Designing an antibody Fv against an HTH marR-type domain-containing protein

The target is an HTH marR-type domain-containing protein from Alphaproteobacteria.

Target sequence: MNMRELENIYPSILKTIRSDKKDLTERQKGVLLTVYLMEDLQTVKSLSKHLGVSKAAISRAIDTLESYGFIRRLPDKRDKRSIIVNKTVQGKVYIDNWNESLVNPTNN

Starting heavy (HC) and light (LC) chains, each numbered sequentially: VH: EVQLVQSGAEVKKPGSSVKVSCKASGGKFSHSIINWVRQAPGQGLEWMGGIAVKFGITNYAQKFQGRVTITADESTSTAYMELSSLRSEDTAVYFCARLMGNPTDEKIIWGQGTMVTVSS VL: QSVLTQPPSASGTPGLRVTISCSGSSSNIGRQDINWYQHLPGTAPKLLIHSDDKRASGVPDRFSGSKSGTSASLAISGLQSEDEADYYCAAFGYSPLSWVFGGGTKLTVL

This is the structural model for those sequences.
């Protein structure tokens, strides 16, 4: 009865494990999804506030995601001391594939 | 400054294979998507397939599935398209195209094209 | 085999307006951004319109794009002889990777 939600998620988890894609930590997933799903432009400060973790922890997650090509740091033209965390075409591939695996989990 | 340079023209016999290279300069090659598009004489533009470079995620147009292989080599910033079991109707100009930047303001850079002639 | 359908040809008079249509489905035009390319055979295509209605850098403002439902349109006002070319609508998908071109429209300037 209370396992239905886990049964719905389980095939998607298996699909991720069976793929060649990198496993992301929950913090990295949180940063990535915030950047791609929220309409507002994200900064290190906004991600730190939104996720409730230090700017240093956000910066480390961003380092990994940027090395994978899923996001990119850009100077904030409105505030030169601020860093915008932006989307990439490579990250769009990853996000859309992730979304598709949730919709069609049997395509493992 | 951002450029794609393709390998030179080729003449092939039916049944053989061709491998076209696409060397990228500028930008971060590993973070891009490389597509292959061809145009046969008197025909339209036809997408063959593409690769998201970093993790080698590929997809091919159904028409070419089983005959085309697209690869990328990050160490040389070069993508490759190999088409096997060539037929005369594969005579075309083959282009690589590099997609990069933010998906809401995408940048596309085209190679100069590679003429492949398939004749007996 | 393209799922984007264009008229195979169009013609226009210099100085007037011509419109080239692109018909698709909710799974392509309805979900994906439409680009328009100008193409002279044997050369690389030139991007005219991206994101449905945004002109690429260096493209004259007499070129415009629009999208409604499952249809997209390229309009060329003040038609000039150098506008004689092939024109393609295209849609790019990220999952799975796909790049669908329309069949192309050969524009003749009379």
């Amino acid at each position: 009865m209370n396992m239905r939600e886990l049964e719905n998620i389980y095939p998607s988890i298996l699909k991720t494990i069976r793929s060649d894609k990198k496993d992301l930590t929950e913090r990295q997933k949180g940063v990535l999804l915030t950047v791609y799903l929220m309409e507002d432009l994200q900064t290190v400060k906004s991600l730190s506030k939104h996720l409730g973790v230090s700017k240093a922890a956000i910066s480390r997650a961003i380092d990994t995601l940027e090395s994978y090509g899923f996001i990119r740091r850009l100077p904030d033209k409105r505030d030169k001391r601020s860093i915008i965390v932006n989307k990439t075409v490579q990250g769009k591939v990853y996000i859309d594939n992730w979304n598709e695996s949730l919709v069609n989990p049997t395509n493992n | 400054e951002v450029q794609l340079v393709q390998s030179g023209a080729e003449v092939k016999k039916p049944g053989s294979s061709v491998k076209v290279s696409c060397k990228a300069s500028g930008g971060k090659f590993s973070h891009s998507i490389i597509n292959w598009v061809r145009q046969a004489p008197g025909q339209g533009l036809e997408w063959m397939g593409g690769i998201a470079v970093k993790f080698g995620i590929t997809n091919y147009a159904q028409k070419f599935q089983g005959r085309v292989t697209i690869t990328a080599d990050e160490s040389t910033s070069t993508a490759y398209m190999e088409l096997s079991s060539l037929r005369s109707e594969d005579t075309a100009v083959y282009f690589c195209a590099r997609l990069m930047g933010n998906p809401t303001d995408e940048k596309i850079i085209w190679g100069q094209g590679t003429m492949v002639t398939v004749s007996s | 085999q393209s799922v984007l359908t264009q008229p195979p040809s169009a013609s226009g008079t210099p100085g007037l307006r011509v419109t080239i249509s692109c018909s698709g489905s909710s799974s392509n035009i309805g979900r994906q951004d439409i680009n328009w390319y100008q193409h002279l055979p044997g050369t690389a295509p030139k991007l005219l319109i991206h994101s449905d209605d945004k002109r690429a850098s260096g493209v004259p403002d007499r070129f415009s794009g629009s999208k409604s439902g499952t249809s997209a349109s390229l309009a060329i006002s003040g038609l000039q002889s150098e506008d004689e070319a092939d024109y393609y609508c295209a849609a790019f998908g990220y999952s799975p990777l796909s790049w669908v071109f329309g069949g192309g429209t050969k524009l003749t300037v009379l």

All structures and outcomes here come from computed predictions, with no affinity measured.

Step 1. What follows from the replacements HC F55L, HC G101T and LC S95D? HC F55 rests against target K22, Y68 and F70, HC G101 hydrogen-bonds backbone to backbone with target V89, and LC S95 meets target D96 and N97. Prediction: The variant ranks far lower, with no reliable placement on the target. Threonine may crowd the backbone bond, or aspartate may repel target D96. The starting design remains the parent sequence.

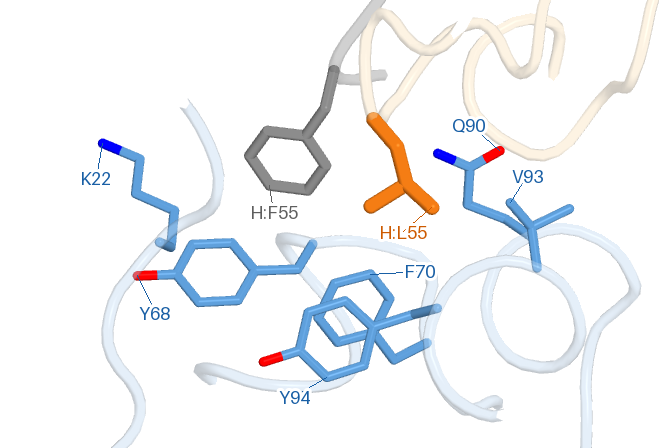
HC F55L overlaid on the earlier pose near target K22, Y68 and F70, with the old side chain gray, the new one orange and target residues blue. Each close-up shows one of several predicted models, with close polar atoms joined by dashes; only those that persist from model to model count as bonds in the text.

Step 2. How do LC Y94R and LC S95T fare? LC Y94 lies against target V89, K92, V93 and D96, while LC S95 hydrogen-bonds to target N97. Prediction: Affinity is predicted to be much lower, and the binding geometry is uncertain. Arginine may be a poor substitute for a ring beside two valines and a lysine. Neither replacement is kept.

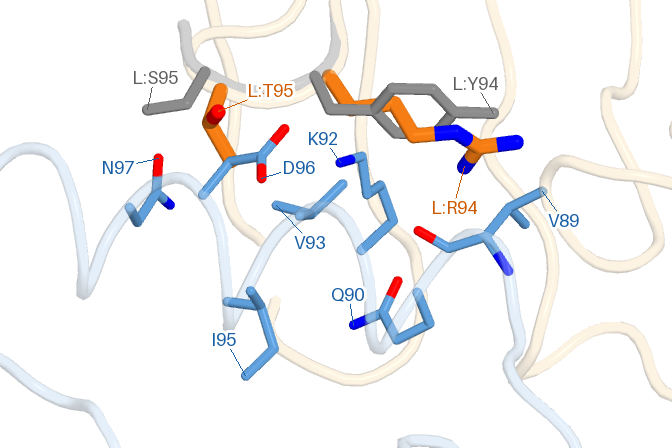
LC Y94R and S95T overlaid on the earlier pose, with target V89, K92, V93, D96 and N97.

Step 3. What do HC K54T and LC P96K do? HC K54 hydrogen-bonds to the target S67 backbone and touches target Y68 and Q90. LC P96 has no consistent contact. Prediction: This pair ranks higher and enters the parent sequence. HC T54 still touches target Y68, and its backbone bonds to target Q90, while LC K96 grazes target E100. Nearby, HC S30 and A52 gain contact with target Q90, and HC F55 trades target K22 and Y68 for K21. The shorter threonine may let the loop settle around target Q90, though lysine near a glutamate could also help.

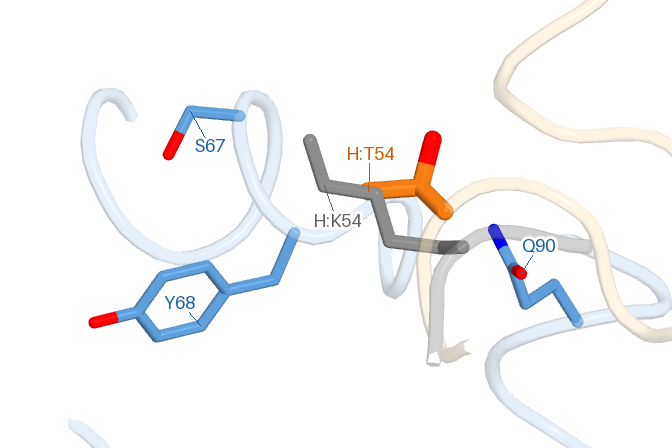
HC K54T with target S67, Y68 and Q90.

Step 4. What is the effect of HC S30L and HC M100V? The HC S30 backbone bonds to target Q90, and HC M100 only brushes target V89. Prediction: The design ranks lower, so the parent sequence stays. Both contacts survive, but HC H31 loses its hydrogen bond to the target E66 backbone, suggesting an indirect effect on loop shape.

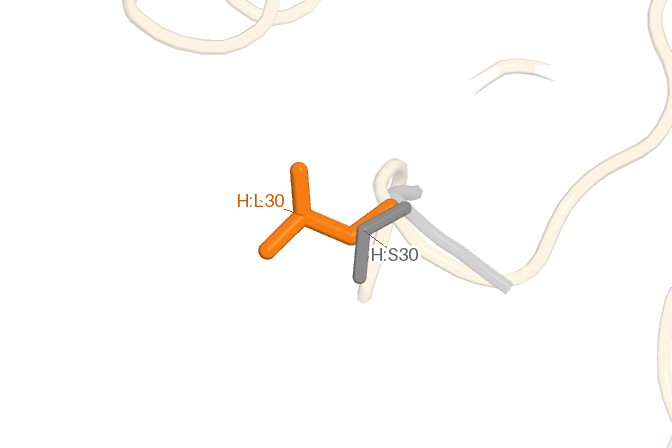
HC S30L, with no target residue near enough to draw.

Step 5. How does the design respond to HC F55Y, G56R and L99Y? HC F55 now sits among target K21, F70, Q90, V93 and Y94. HC G56 skims target Q90, and HC L99 rests on target V89. Prediction: The rank is about the same, and the parent sequence is retained. HC Y55 preserves the ring's contacts, R56 finds no lasting partner, and Y99 only grazes target V89. Either aromatic ring appears to fit at HC 55.

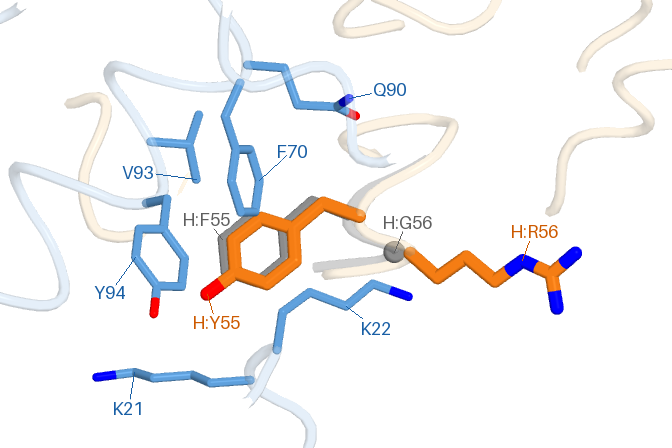
HC F55Y and G56R with target K21, F70, Q90, V93 and Y94.

Step 6. Where do HC V53T, LC Y94W and LC S95K leave the design? The HC V53 backbone bonds to target Q90. LC Y94 covers target V89, K92, V93 and D96, and LC S95 now hydrogen-bonds to target N97 and E100. Prediction: It ranks far lower and cannot be positioned with confidence. The larger LC side chains may crowd the target helix, although HC V53T could contribute. All are discarded.

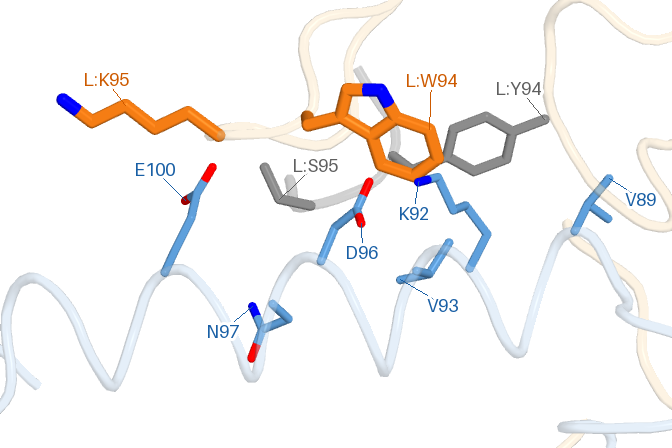
LC Y94W and S95K overlaid on the earlier pose, with target K92, V93, D96, N97 and E100.

Step 7. What happens with HC M100L and P103I? HC M100 lightly touches target V89, while HC P103 nestles against target K87, T88, V89 and K92. Prediction: Predicted affinity is far lower, and no dependable complex emerges. Isoleucine branches close to the backbone and may fit this spot poorly, but its effect is not isolated. The parent sequence stands.

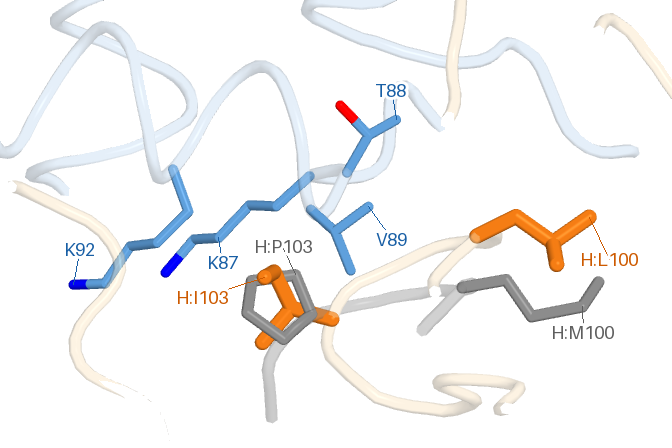
HC P103I and M100L with target K87, T88, V89 and K92.

Step 8. What comes of HC G56N and LC K96V? The old residues make only glancing contacts, HC G56 with target Q90 and LC K96 with target E100. Prediction: The pair ranks far lower, with an unresolved binding mode, and is dropped. Valine removes a charge that complements target E100, but such light contacts hardly explain so large a fall.

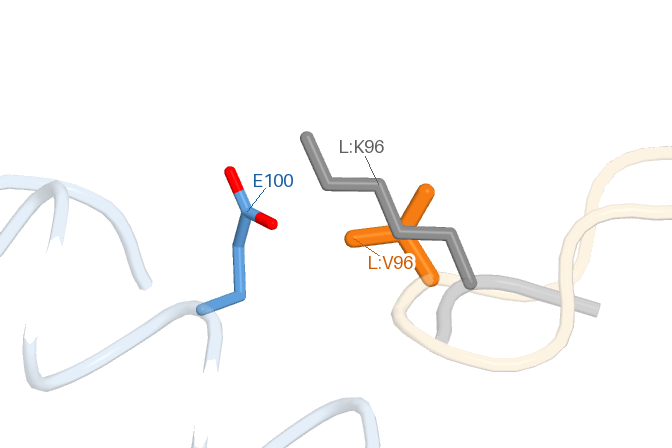
LC K96V with target E100.

Step 9. How do HC I57L, N102D and P103L compare with the parent sequence? HC I57 has no persistent contact, HC N102 hydrogen-bonds to target N86, and HC P103 lies along target K87, T88, V89 and K92. Prediction: The variant ranks higher and becomes the parent sequence. HC L57 reaches target N97, and HC D102 keeps the target N86 bond while adding a salt bridge to target R72. HC L103 retains proline's contacts and adds a backbone bond to target K87, plausibly because leucine has the amide hydrogen that proline lacks. Isoleucine has one too, so shape may also matter. HC H31 shifts its bond from the target E66 backbone to S67. The gain cannot be assigned to one replacement.

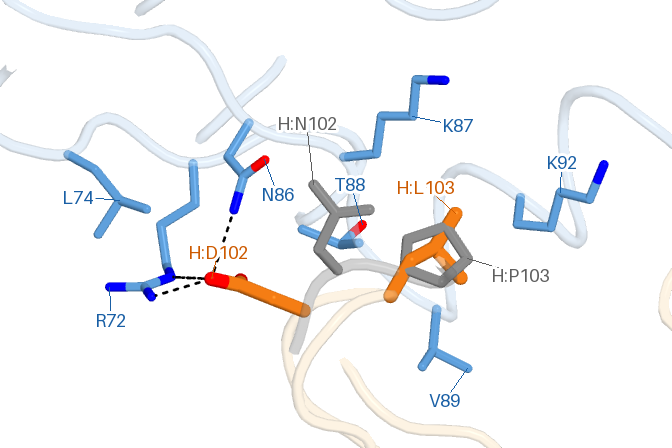
HC P103L and N102D with target R72, N86, K87, T88, V89 and K92.

Step 10. What do HC K28L, HC G101I and LC Y94N bring? HC K28 has no regular partner, HC G101 holds the target V89 backbone, and LC Y94 touches target K92, V93 and D96. Prediction: They rank far lower and are left behind, with no trustworthy docking. Isoleucine, like threonine earlier, may obstruct glycine's close approach, and asparagine offers less surface than tyrosine.

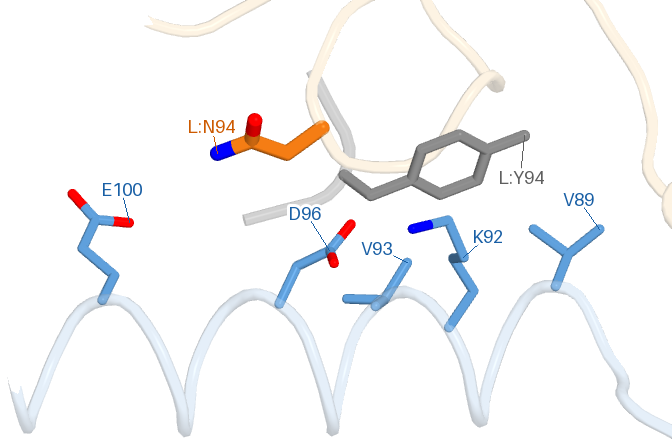
LC Y94N with target V89, K92, V93 and D96.

Step 11. What results from HC H31S, L57S and D102Y? HC H31 bonds to the backbone of target S67 and G69, HC L57 touches target N97, and HC D102 engages target R72 and N86. Prediction: The design ranks much lower, its placement unclear. The serines may be too short to reach, and tyrosine cannot form the salt bridge. The parent sequence is unchanged.

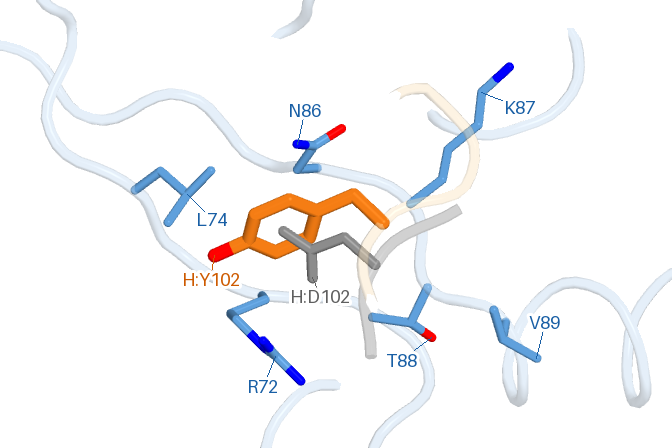
HC D102Y with target R72, L74 and N86.

Step 12. What about HC I33F and T54W? HC I33 contacts target V93. HC T54 now lies against target K22, Y68 and F70 and hydrogen-bonds to target Q90. Prediction: Modelled affinity is far lower, and the complex is poorly defined. The rings may be too bulky here, and tryptophan also removes threonine's hydroxyl. Neither is carried forward.

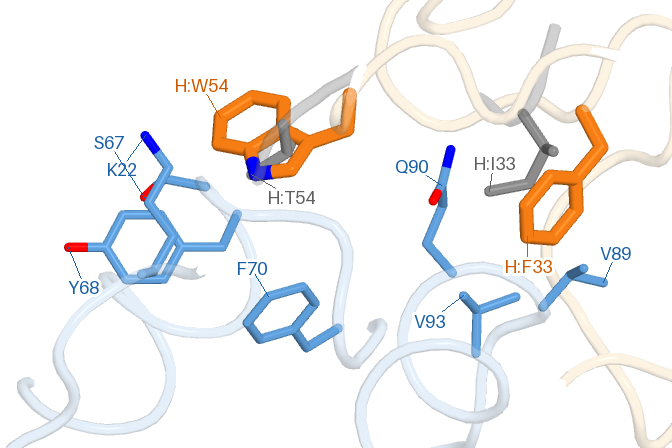
HC T54W and I33F with target K22, Y68, F70, Q90 and V93.

Step 13. How do HC D102N, LC K96E and LC L97A perform? HC D102 pairs with target R72 and bonds to N86, LC K96 now forms a salt bridge with target E100, and LC L97 touches target V93. Prediction: This set ranks far lower and is set aside. Both salt bridges vanish: HC N102 only skims its target neighbors, and LC E96 has no stable contact. LC A97 just reaches target V93. Earlier parent sequences tolerate HC N102, so repulsion between LC E96 and target E100, or the smaller alanine, probably adds to the loss.

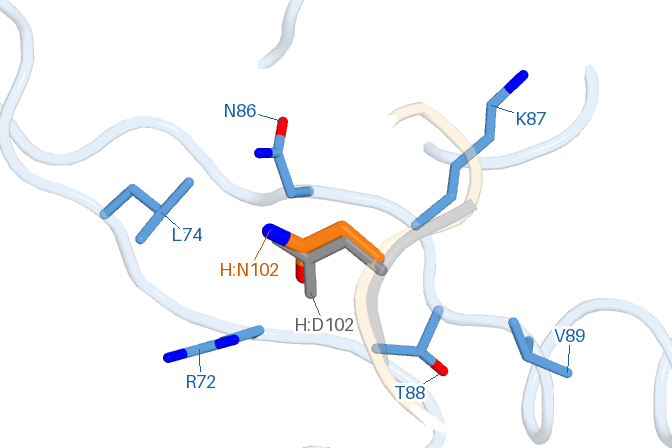
HC D102N with target R72, L74, N86 and K87.

Step 14. What changes with HC H31S, L99W and L103S? HC H31 meets target S67, Y68 and G69, HC L99 touches target V89, and HC L103 spans target K87, T88, V89 and K92. Prediction: The variant ranks far lower, with no convincing arrangement on the target. Both serines likely give up contact surface, while tryptophan may be oversized. The parent sequence holds.

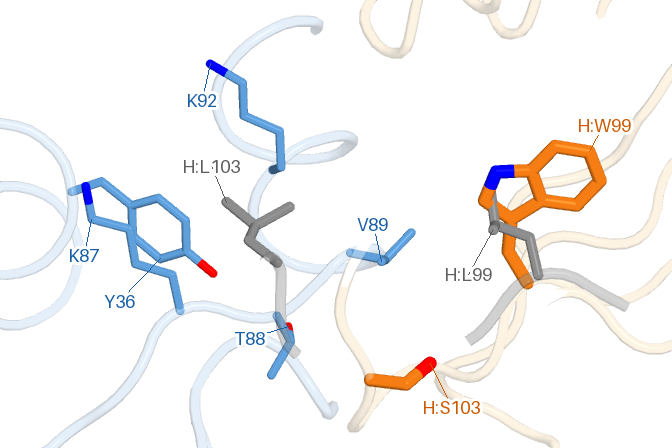
HC L103S and L99W overlaid on the earlier pose, with target K87, T88, V89 and K92.

Step 15. What is the outcome of HC L99M, M100W and E106I? HC L99 and E106 lie against target V89, which HC M100 only brushes. Prediction: Predicted affinity is higher, and all three join the parent sequence. The contacts are essentially unchanged, so they do not explain the gain. One possibility is that isoleucine suits the nonpolar target V89 better than a charged glutamate does.

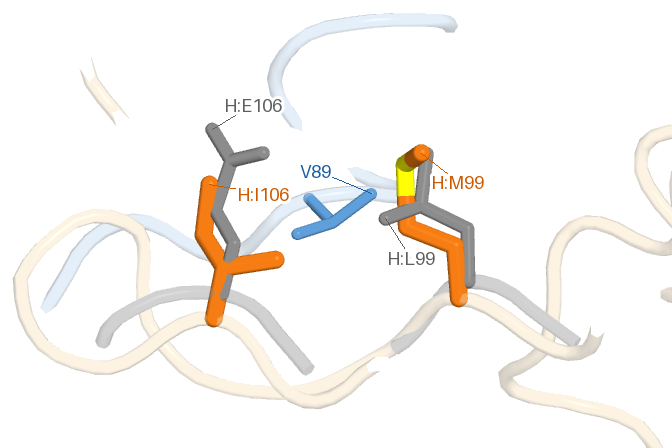
HC E106I and L99M with target V89.

Step 16. What do HC K107S and LC I29F contribute? Neither old residue has a sustained target contact. Prediction: The rank is essentially level, and the parent sequence is kept. The new residues also stay clear of the target, which probably accounts for the lack of effect.

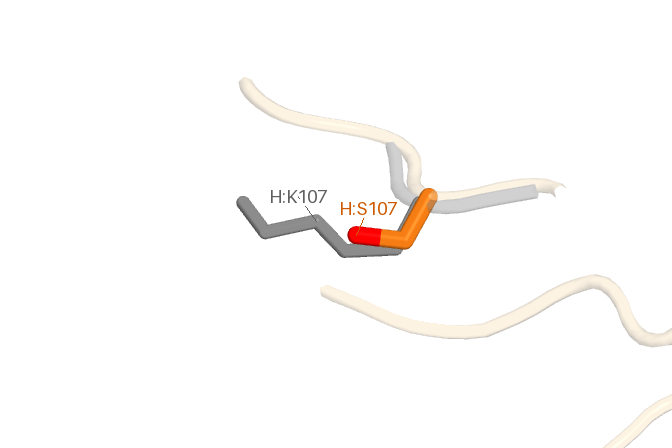
HC K107S, with no target residue within drawing range.

The best design comes from step 15 and ranks far higher than the start, with a confidently predicted interface. It carries HC K54T, I57L, L99M, M100W, N102D, P103L and E106I, plus LC P96K.

Final sequences: VH: EVQLVQSGAEVKKPGSSVKVSCKASGGKFSHSIINWVRQAPGQGLEWMGGIAVTFGLTNYAQKFQGRVTITADESTSTAYMELSSLRSEDTAVYFCARMWGDLTDIKIIWGQGTMVTVSS VL: QSVLTQPPSASGTPGLRVTISCSGSSSNIGRQDINWYQHLPGTAPKLLIHSDDKRASGVPDRFSGSKSGTSASLAISGLQSEDEADYYCAAFGYSKLSWVFGGGTKLTVL

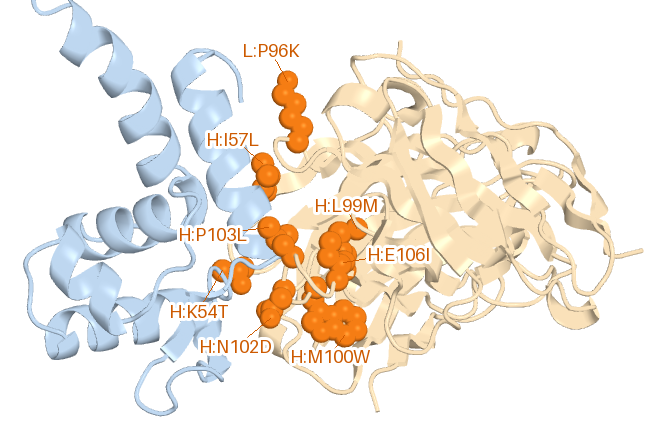
The final complex, with the target pale blue, the binder pale orange and side chains that differ from the start as orange spheres.

What does this target want from a binder? The predictions favor nonpolar cover for target V89 and V93, supplied by HC I33, M99, L103 and I106 and LC Y94 and L97. They favor glycine at HC 101 and leucine at HC 103, whose backbones bond to target V89 and K87. An aromatic ring at HC 55 suits the patch around target F70 and Y94, with a compact threonine at HC 54 bonding to target Q90 and HC H31 holding the backbone of target S67 and G69. Charges are favored where they have partners: HC D102 opposite target R72, and LC K96 opposite target E100.

The predictions disfavor branched residues at HC 101, large rings at HC 33 and 54, serine at HC 31 or 103, and loss of either salt bridge. Every variant replacing LC Y94 or S95 also ranks far lower. Because replacements always come in groups, these preferences are inferences about individual positions.